A binder for this site on the Replication initiator A N-terminal domain-containing protein of Veillonella montpellierensis faces two kinds of chemistry at once. Charged side chains and exposed backbone need polar partners to replace the water they lose, while neighboring aromatic rings need close nonpolar cover. The binder here is a nanobody. Nothing was measured in the laboratory: all structures and outcomes are computational predictions.

Target sequence: MKNSFIQVNKKLIMKLGVDVAVLYSVLLDNKSFASSRNRLYDDGYFHVSVDRLKSFTGYCKKTQNKLLLVLEKNKLIKIAYFGMPKRRFIKVL

Starting nanobody: QVQLVETGGGLVQPGGSLRLSCTASGFTVSRRLMTWYRQAPGKQRELVAVIYIDPSETNYTDSVRGRFTISRDNTKNMVYLQMNSLKPEDTAVYYCNVMFRDSWGQGTQVTVSS

Predicted starting complex, target first:
């Protein structure tokens, strides 16, 4: 069986901290997964729920929101909420 | 460039039916999140229906659930809103849109009146 792992950018760790850098890598992994499942929208957005990110990182909603805002402020992602009920969409820049 | 044109509105009696059509160009409707909104006189525009990238995944505002059906035809690059059991409260200009677009077409007027 193959080991499960993700690559994390060392420069990003040094710039924004380990938690932010790991979350970014988890988002890149989720983007690839969404693409492979034909769930990546043509505008680059994909849905990633609180529960899904918690399953990969262990981070609660409050921590996820804090780290995601750091990524958005640094222009690495865009965050949007849309739909009925509202879903969290992420676009990696 | 993205263009969305709404058609199919009209005057109809309470209990009647209409099918609205949205013709899209400049993008593929099956690869985007598509929506219908409506704006009644004196009210803010409200989201009515949504269809996600998975076509079985649709949702509606409570006031239209069970009466309206959003669908799409990928071969014609069109989105539809089938409106059944129409009520006077459904009177509005209806707009289709794609998620995160900040512009609106002319819309199509639906008037439900006896």
């Amino acid at each position: 069986m193959k080991n499960s792992f993700i690559q994390v950018n060392k420069k990003l760790i040094m710039k924004l901290g380990v938690d932010v850098a790991v979350l970014y890598s988890v988002l890149l992994d989720n983007k690839s997964f969404a693409s492979s499942r034909n769930r990546l929208y043509d505008d680059g957005y994909f849905h990633v729920s609180v529960d899904r990110l918690k399953s990969f990182t262990g981070y609660c909603k409050k921590t996820q929101n804090k780290l995601l805002l750091v990524l958005e402020k640094n222009k690495l992602i865009k965050i949007a909420y849309f739909g009925m009920p509202k879903r969290r969409f992420i676009k990696v820049l | 460039q993205v263009q969305l044109v709404e058609t199919g509105g009209g005057l109809v009696q309470p209990g009647g039916s209409l099918r609205l059509s949205c013709t899209a160009s400049g993008f593929t409707v099956s690869r985007r999140l598509m929506t219908w909104y409506r704006q009644a006189p004196g009210k803010q525009r409200e989201l009515v229906a949504v269809i996600y990238i998975d076509p079985s995944e649709t949702n509606y505002t409570d006031s239209v659930r069970g009466r309206f059906t959003i669908s799409r035809d990928n071969t014609k690059n069109m989105v539809y809103l089938q409106m059944n059991s129409l009520k006077p409260e459904d009177t509005a200009v209806y707009y289709c849109n794609v998620m995160f677009r900040d512009s609106w077409g002319q819309g199509t007027q639906v008037t439900v009146s006896s």

Numbering runs sequentially along each chain and follows no antibody scheme. Residues named in the ranges 38–45 and 80–89 are the target's; the others, including every edit, are the binder's.

At the start, R31 and R32 of the binder's CDR1 loop face the acidic target pair D42 and D43. In CDR2, D54 and E57 pair with target R39 and R87. L33, Y52 and the CDR3 residues M99 and F100 lie over an aromatic patch of target Y41, Y45, F82 and F89. Each mutant is made from, and compared with, the best design so far, initially this starting nanobody.

What does R32W+I53Y+E57M+F100I do across the three loops?

Result: It is predicted to be severely damaging, and no reliable bound arrangement emerges. The edits remove the charges that pair with target D43 and R87 and reshape the side chains against Y41 and Y45. Their separate effects are unknown.

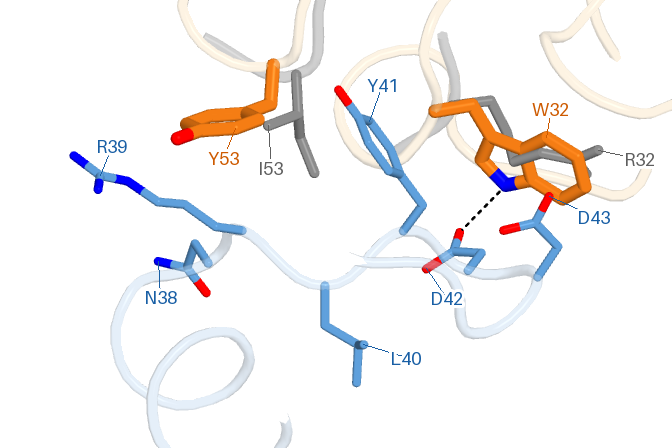
I53Y and R32W near target R39, Y41, D42 and D43, with old side chains gray, new ones orange and target residues blue. Only one of the repeated predictions is pictured each time, with dashes for its possible hydrogen bonds; the description keeps to bonds found in a majority of the models.

How does Y52W+I53V+D54F+F100M fare?

Result: It comes out behind in the prediction. W52 still covers target R87 and F89 but lacks the tyrosine's hydrogen bond to the M84 backbone. V53 loses R39 and the backbone hydrogen bond to Y41, while F54 trades a salt bridge for surface contact. Added bulk apparently fails to repay the lost polar bonds.

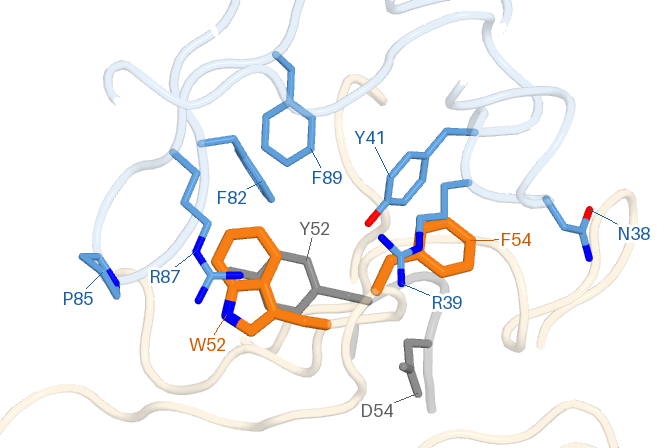
Y52W and D54F beside target R39, Y41, R87 and F89.

What happens with L33V+Y52R?

Result: The calculation disfavors it. The shorter V33 leaves target Y41, F82 and F89, and R52 only grazes Y41; its positive charge is plausibly unwelcome near R87. The binder shifts, and R31 loses its hydrogen bonds to N38, L40 and D42.

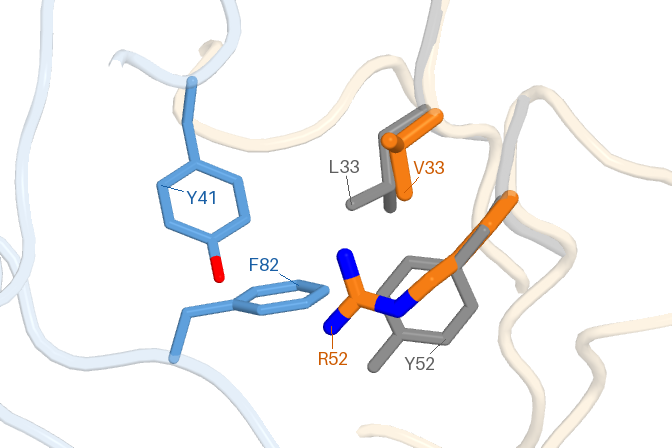
Y52R and L33V near target Y41 and F82, with the old binder overlaid on the new pose.

What is the effect of R31M+V50F+M99N+F100V?

Result: This mutant falls far behind in the prediction, with no dependable placement on the target. Methionine cannot supply the side-chain bonds that R31 makes to target N38, L40 and D42. The other edits add bulk where V50 meets M84 and reduce CDR3's nonpolar surface, so several causes are possible.

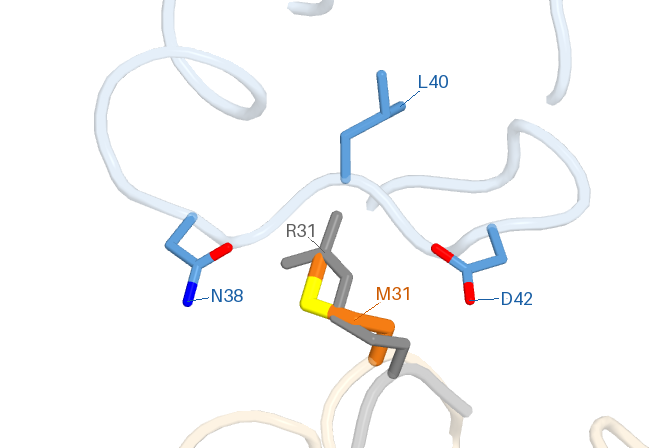
R31M beside target N38, L40 and D42.

How does the interface respond to L33F+V50L+D54N+M99Y?

Result: The combination is predicted to be damaging. F33 keeps target F82 but loses Y41 and F89. Y99 gains a hydrogen bond to the Y81 backbone yet also leaves F89. L50 adds contact with G83, and neutral N54 gives up the R39 salt bridge. Larger side chains here cover less of the aromatic patch.

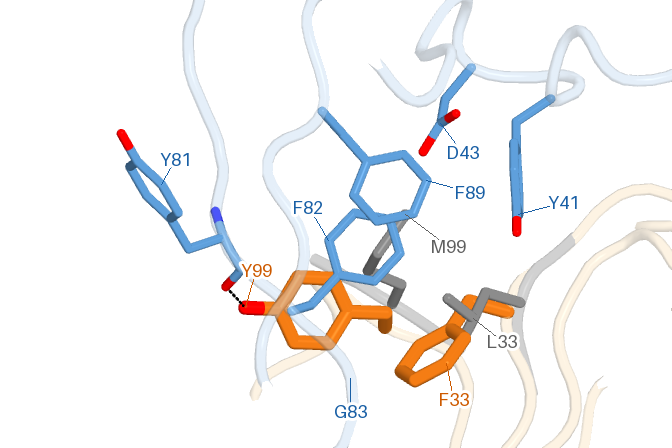
L33F and M99Y among target Y41, Y81, F82 and F89.

What follows from T35L+Y52F+D54E+E57D?

Result: It is strongly disfavored by the calculation, although the edits look mild. L35 in CDR1 still meets target F82, and D57 still pairs with R87. But F52 has no hydroxyl for the M84 backbone, E54 scarcely reaches R39, and I53 loses its backbone bond to Y41. CDR2 may be less well seated.

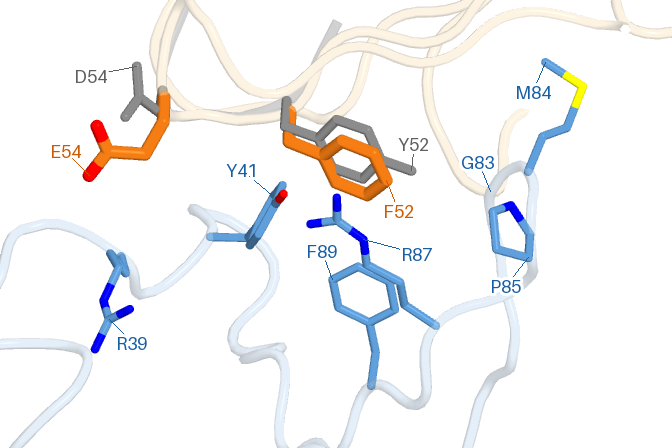
Y52F and D54E near target R39, M84, R87 and F89.

What does R32K+D54S change?

Result: The prediction puts it behind. K32 forms a salt bridge with target D42 but leaves D43, whereas arginine touches both. S54 loses the salt bridge to R39 and hardly contacts it. Either edit could be responsible.

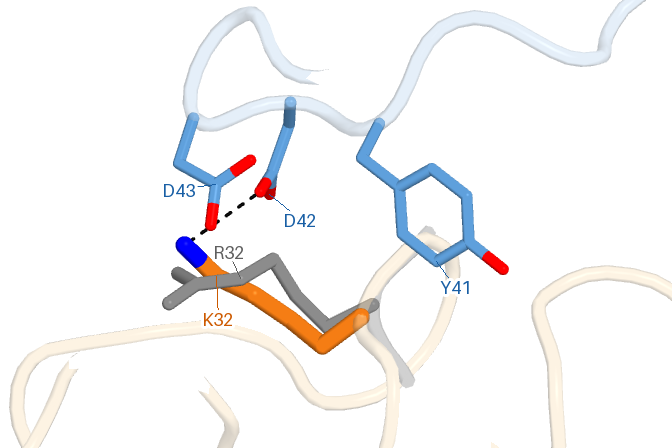
R32K beside target Y41, D42 and D43.

How does T28S+V29I+S30K+M99L compare?

Result: This mutant is disfavored by the calculation. The edited CDR1 positions make almost no target contact, yet neighboring R31 loses its hydrogen bonds to target N38 and L40, suggesting an indirect effect on the loop. In CDR3, L99 retains F82 but misses F89.

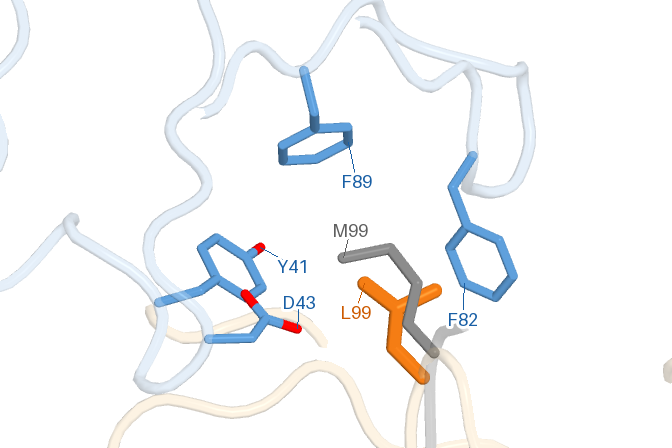
M99L among target Y41, D43, F82 and F89.

What comes of R32Y+I53L+D54P+E57D?

Result: It is predicted to be advantageous and becomes the best design so far, with all four edits carried forward. L53 adds target L40 to its contacts and keeps the backbone bond to Y41, while D57 maintains the R87 salt bridge. In CDR3, F100 takes over F82 and F89 as M99 moves toward Y41.

Y32 and P54 give up the salt bridges to D43 and R39, so neither bridge is indispensable in the model. Proline may stiffen CDR2 helpfully, but no edit can be credited alone.

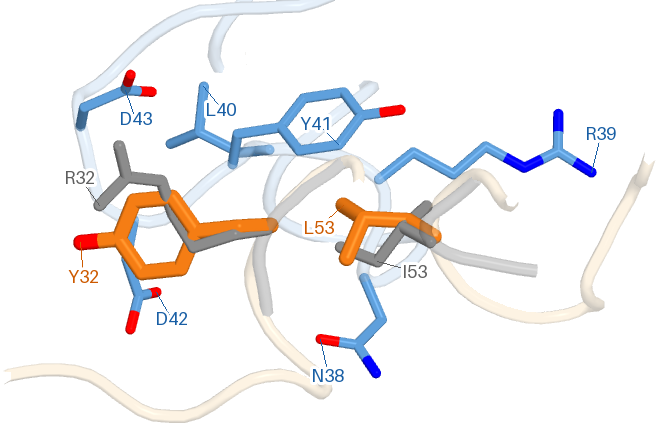
I53L and R32Y near target R39, L40, Y41, D42 and D43.

What does R31K+T35M+D57L+M99N do to this design?

Result: Heavy damage is predicted, and the complex cannot be modelled with confidence. Lysine offers fewer hydrogen-bond donors than R31, and L57 cannot form a salt bridge with target R87. The side chains against F82 and Y41 also change, leaving the cause unresolved.

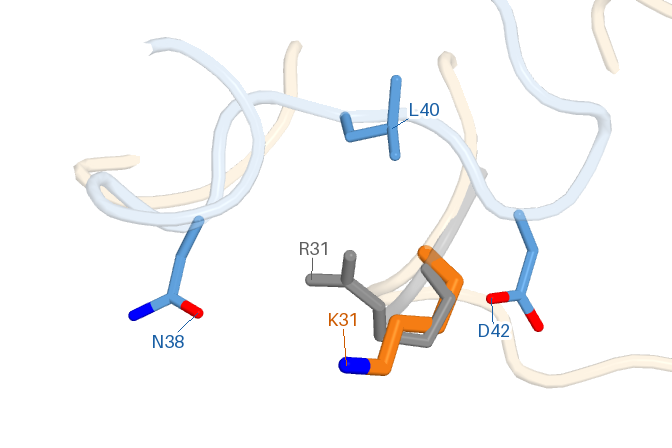
R31K near target N38, L40 and D42.

What about R31K+D57S?

Result: It comes out far behind in the prediction. K31 keeps the backbone-to-backbone bond with target D42 but loses the salt bridge and the hydrogen bonds to N38 and L40. Charge alone does not reproduce the contacts of arginine's flat, branched tip. S57 also loses the R87 salt bridge, so the cost cannot be assigned to one edit.

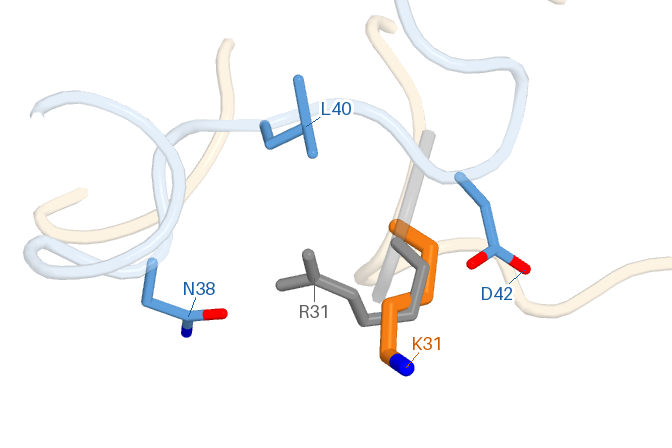
R31K with target N38, L40 and D42.

How does L53R+M99F fare?

Result: The calculation strongly disfavors it and yields no trustworthy binding geometry. R53 puts a positive charge where leucine lies against target R39, L40 and Y41, which could cause repulsion. F99 adds a ring next to binder F100, which could cause crowding.

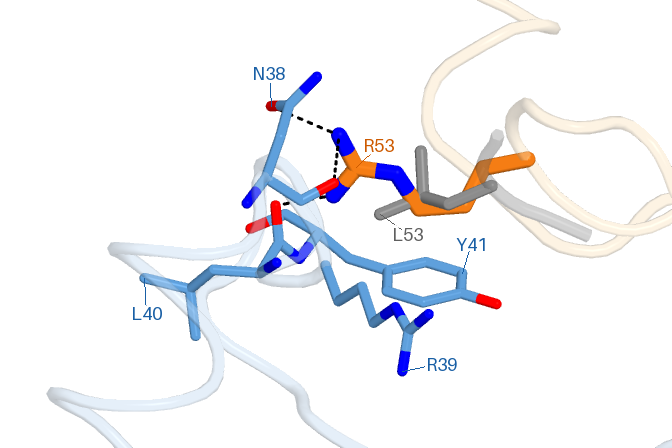
L53R beside target R39, L40 and Y41.

What is the outcome of Y32R+Y52N+L53S+F100H?

Result: It is predicted to be very damaging. R32 regains the salt bridge to target D43, but N52 leaves R87 and F89 for a hydrogen bond to Y41, S53 only brushes Y41, and H100 retains just Y45. D57 also loses its salt bridge. These polar replacements probably provide too little cover for the target's rings.

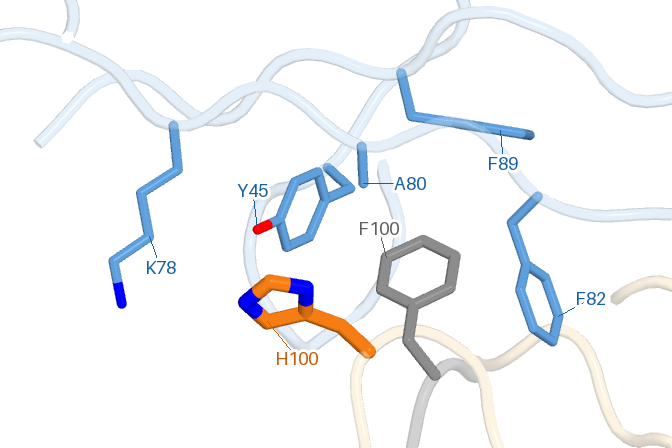
F100H near target Y45, A80, F82 and F89.

What happens with Y32R+M99F+F100L+R101N?

Result: This mutant comes out ahead in the prediction and is carried forward whole as the best design so far. R32 restores the salt bridge to target D43. F99 now spans Y45, A80, F82 and F89, with L100 alongside on Y45 and A80; N101 makes no lasting contact. M99F also appeared in the disfavored L53R+M99F, so context seems to matter: keeping L53, making position 100 smaller, or both may let the ring fit.

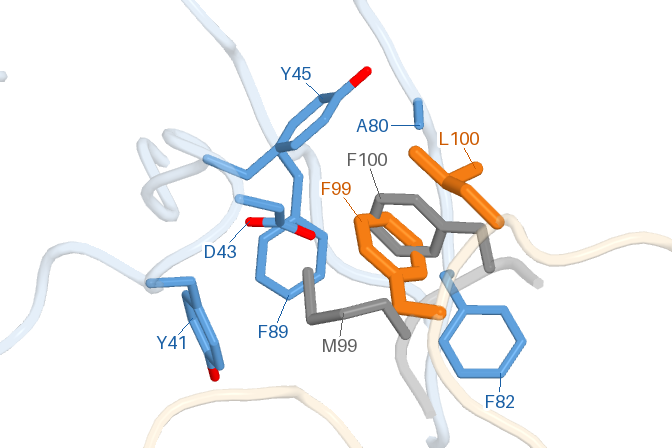
M99F and F100L among target Y45, A80, F82 and F89.

What does P55D+S56T do in CDR2?

Result: The calculation favors it, and both edits join the best design so far. Neither new residue holds a contact with the target. P54 settles against target R39, while L53 loses L40, N59 lies less closely against M84, and L100 loses A80. These contacts do not explain the gain; a change in loop shape is one possibility.

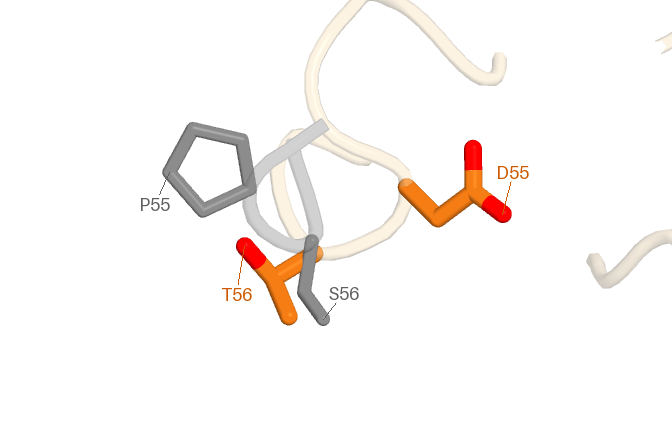
P55D and S56T, with the old binder overlaid on the new pose and no target residue close enough to draw.

How does Y52L+F99H compare?

Result: The prediction places it far behind. L52 loses the hydrogen bond to the target M84 backbone and only skims R87 and F89. The smaller, more polar H99 keeps F82 but loses Y45, A80 and F89. Both edits withdraw from F89, which likely contributes.

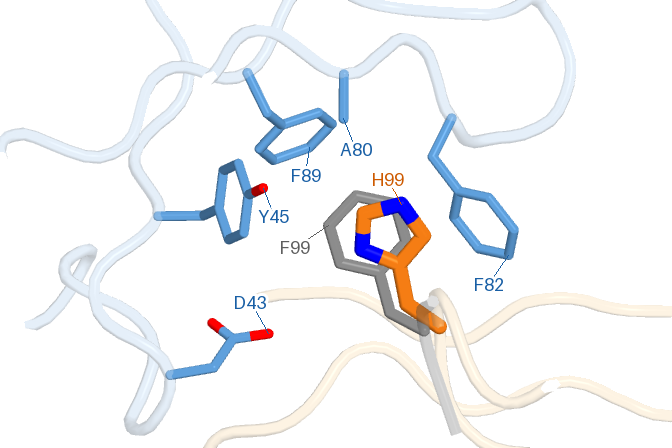
F99H near target Y45, A80, F82 and F89.

What is the effect of R31K+R32W+L33Y+L100F?

Result: It is heavily disfavored by the calculation. K31 loses the bond to the target L40 backbone and the D42 salt bridge, and W32 touches D43 without pairing with its charge. Y33 loses F89. F100 finds no stable contact while F99 loses Y45 and A80, consistent with adjacent rings hindering each other.

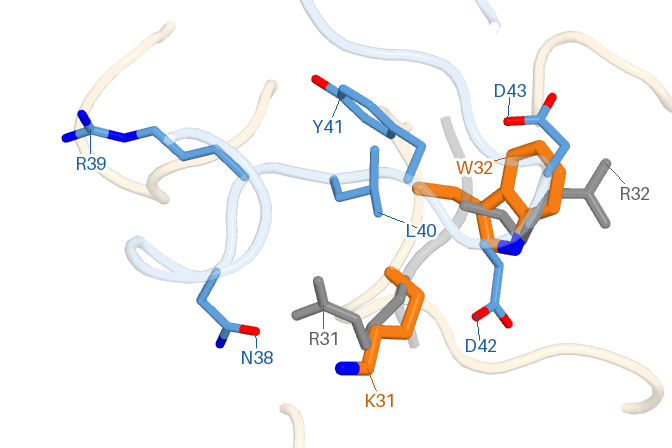
R31K and R32W beside target N38, L40, D42 and D43.

The best design overall carries I53L+D54P+P55D+S56T+E57D+M99F+F100L+R101N. It comes out far ahead of the start in the prediction, with a confidently modelled interface.

Final nanobody: QVQLVETGGGLVQPGGSLRLSCTASGFTVSRRLMTWYRQAPGKQRELVAVIYLPDTDTNYTDSVRGRFTISRDNTKNMVYLQMNSLKPEDTAVYYCNVFLNDSWGQGTQVTVSS

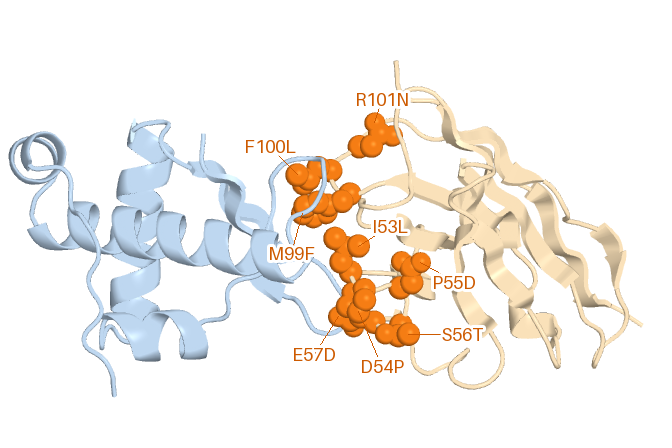
The whole final complex, with the target pale blue, the binder pale orange and side chains that differ from the start as orange spheres.

Because edits always came in groups, the preferences of single positions are inferences. Against the target's acidic loop, the predictions favor arginine at binder position 31, bonding to D42 and the L40 backbone. Arginine at 32 pairs with D43, though tyrosine also appears in a favored mutant. Against target R87 they favor an acid at 57, while R39 can do without an acidic partner, with proline at 54 resting against it.

Over the aromatic patch, the predictions favor leucine at 33 and 53, phenylalanine at 99 with leucine beside it at 100, and tyrosine at 52, whose ring covers target R87 and F89 while its hydroxyl can reach the M84 backbone. Binder T35 and framework L47 complete the cover of F82. They argue against replacing R31, even with lysine, altering L33 or Y52, removing the acid at 57, or putting polar side chains such as serine, asparagine or histidine at 53, 99 or 100.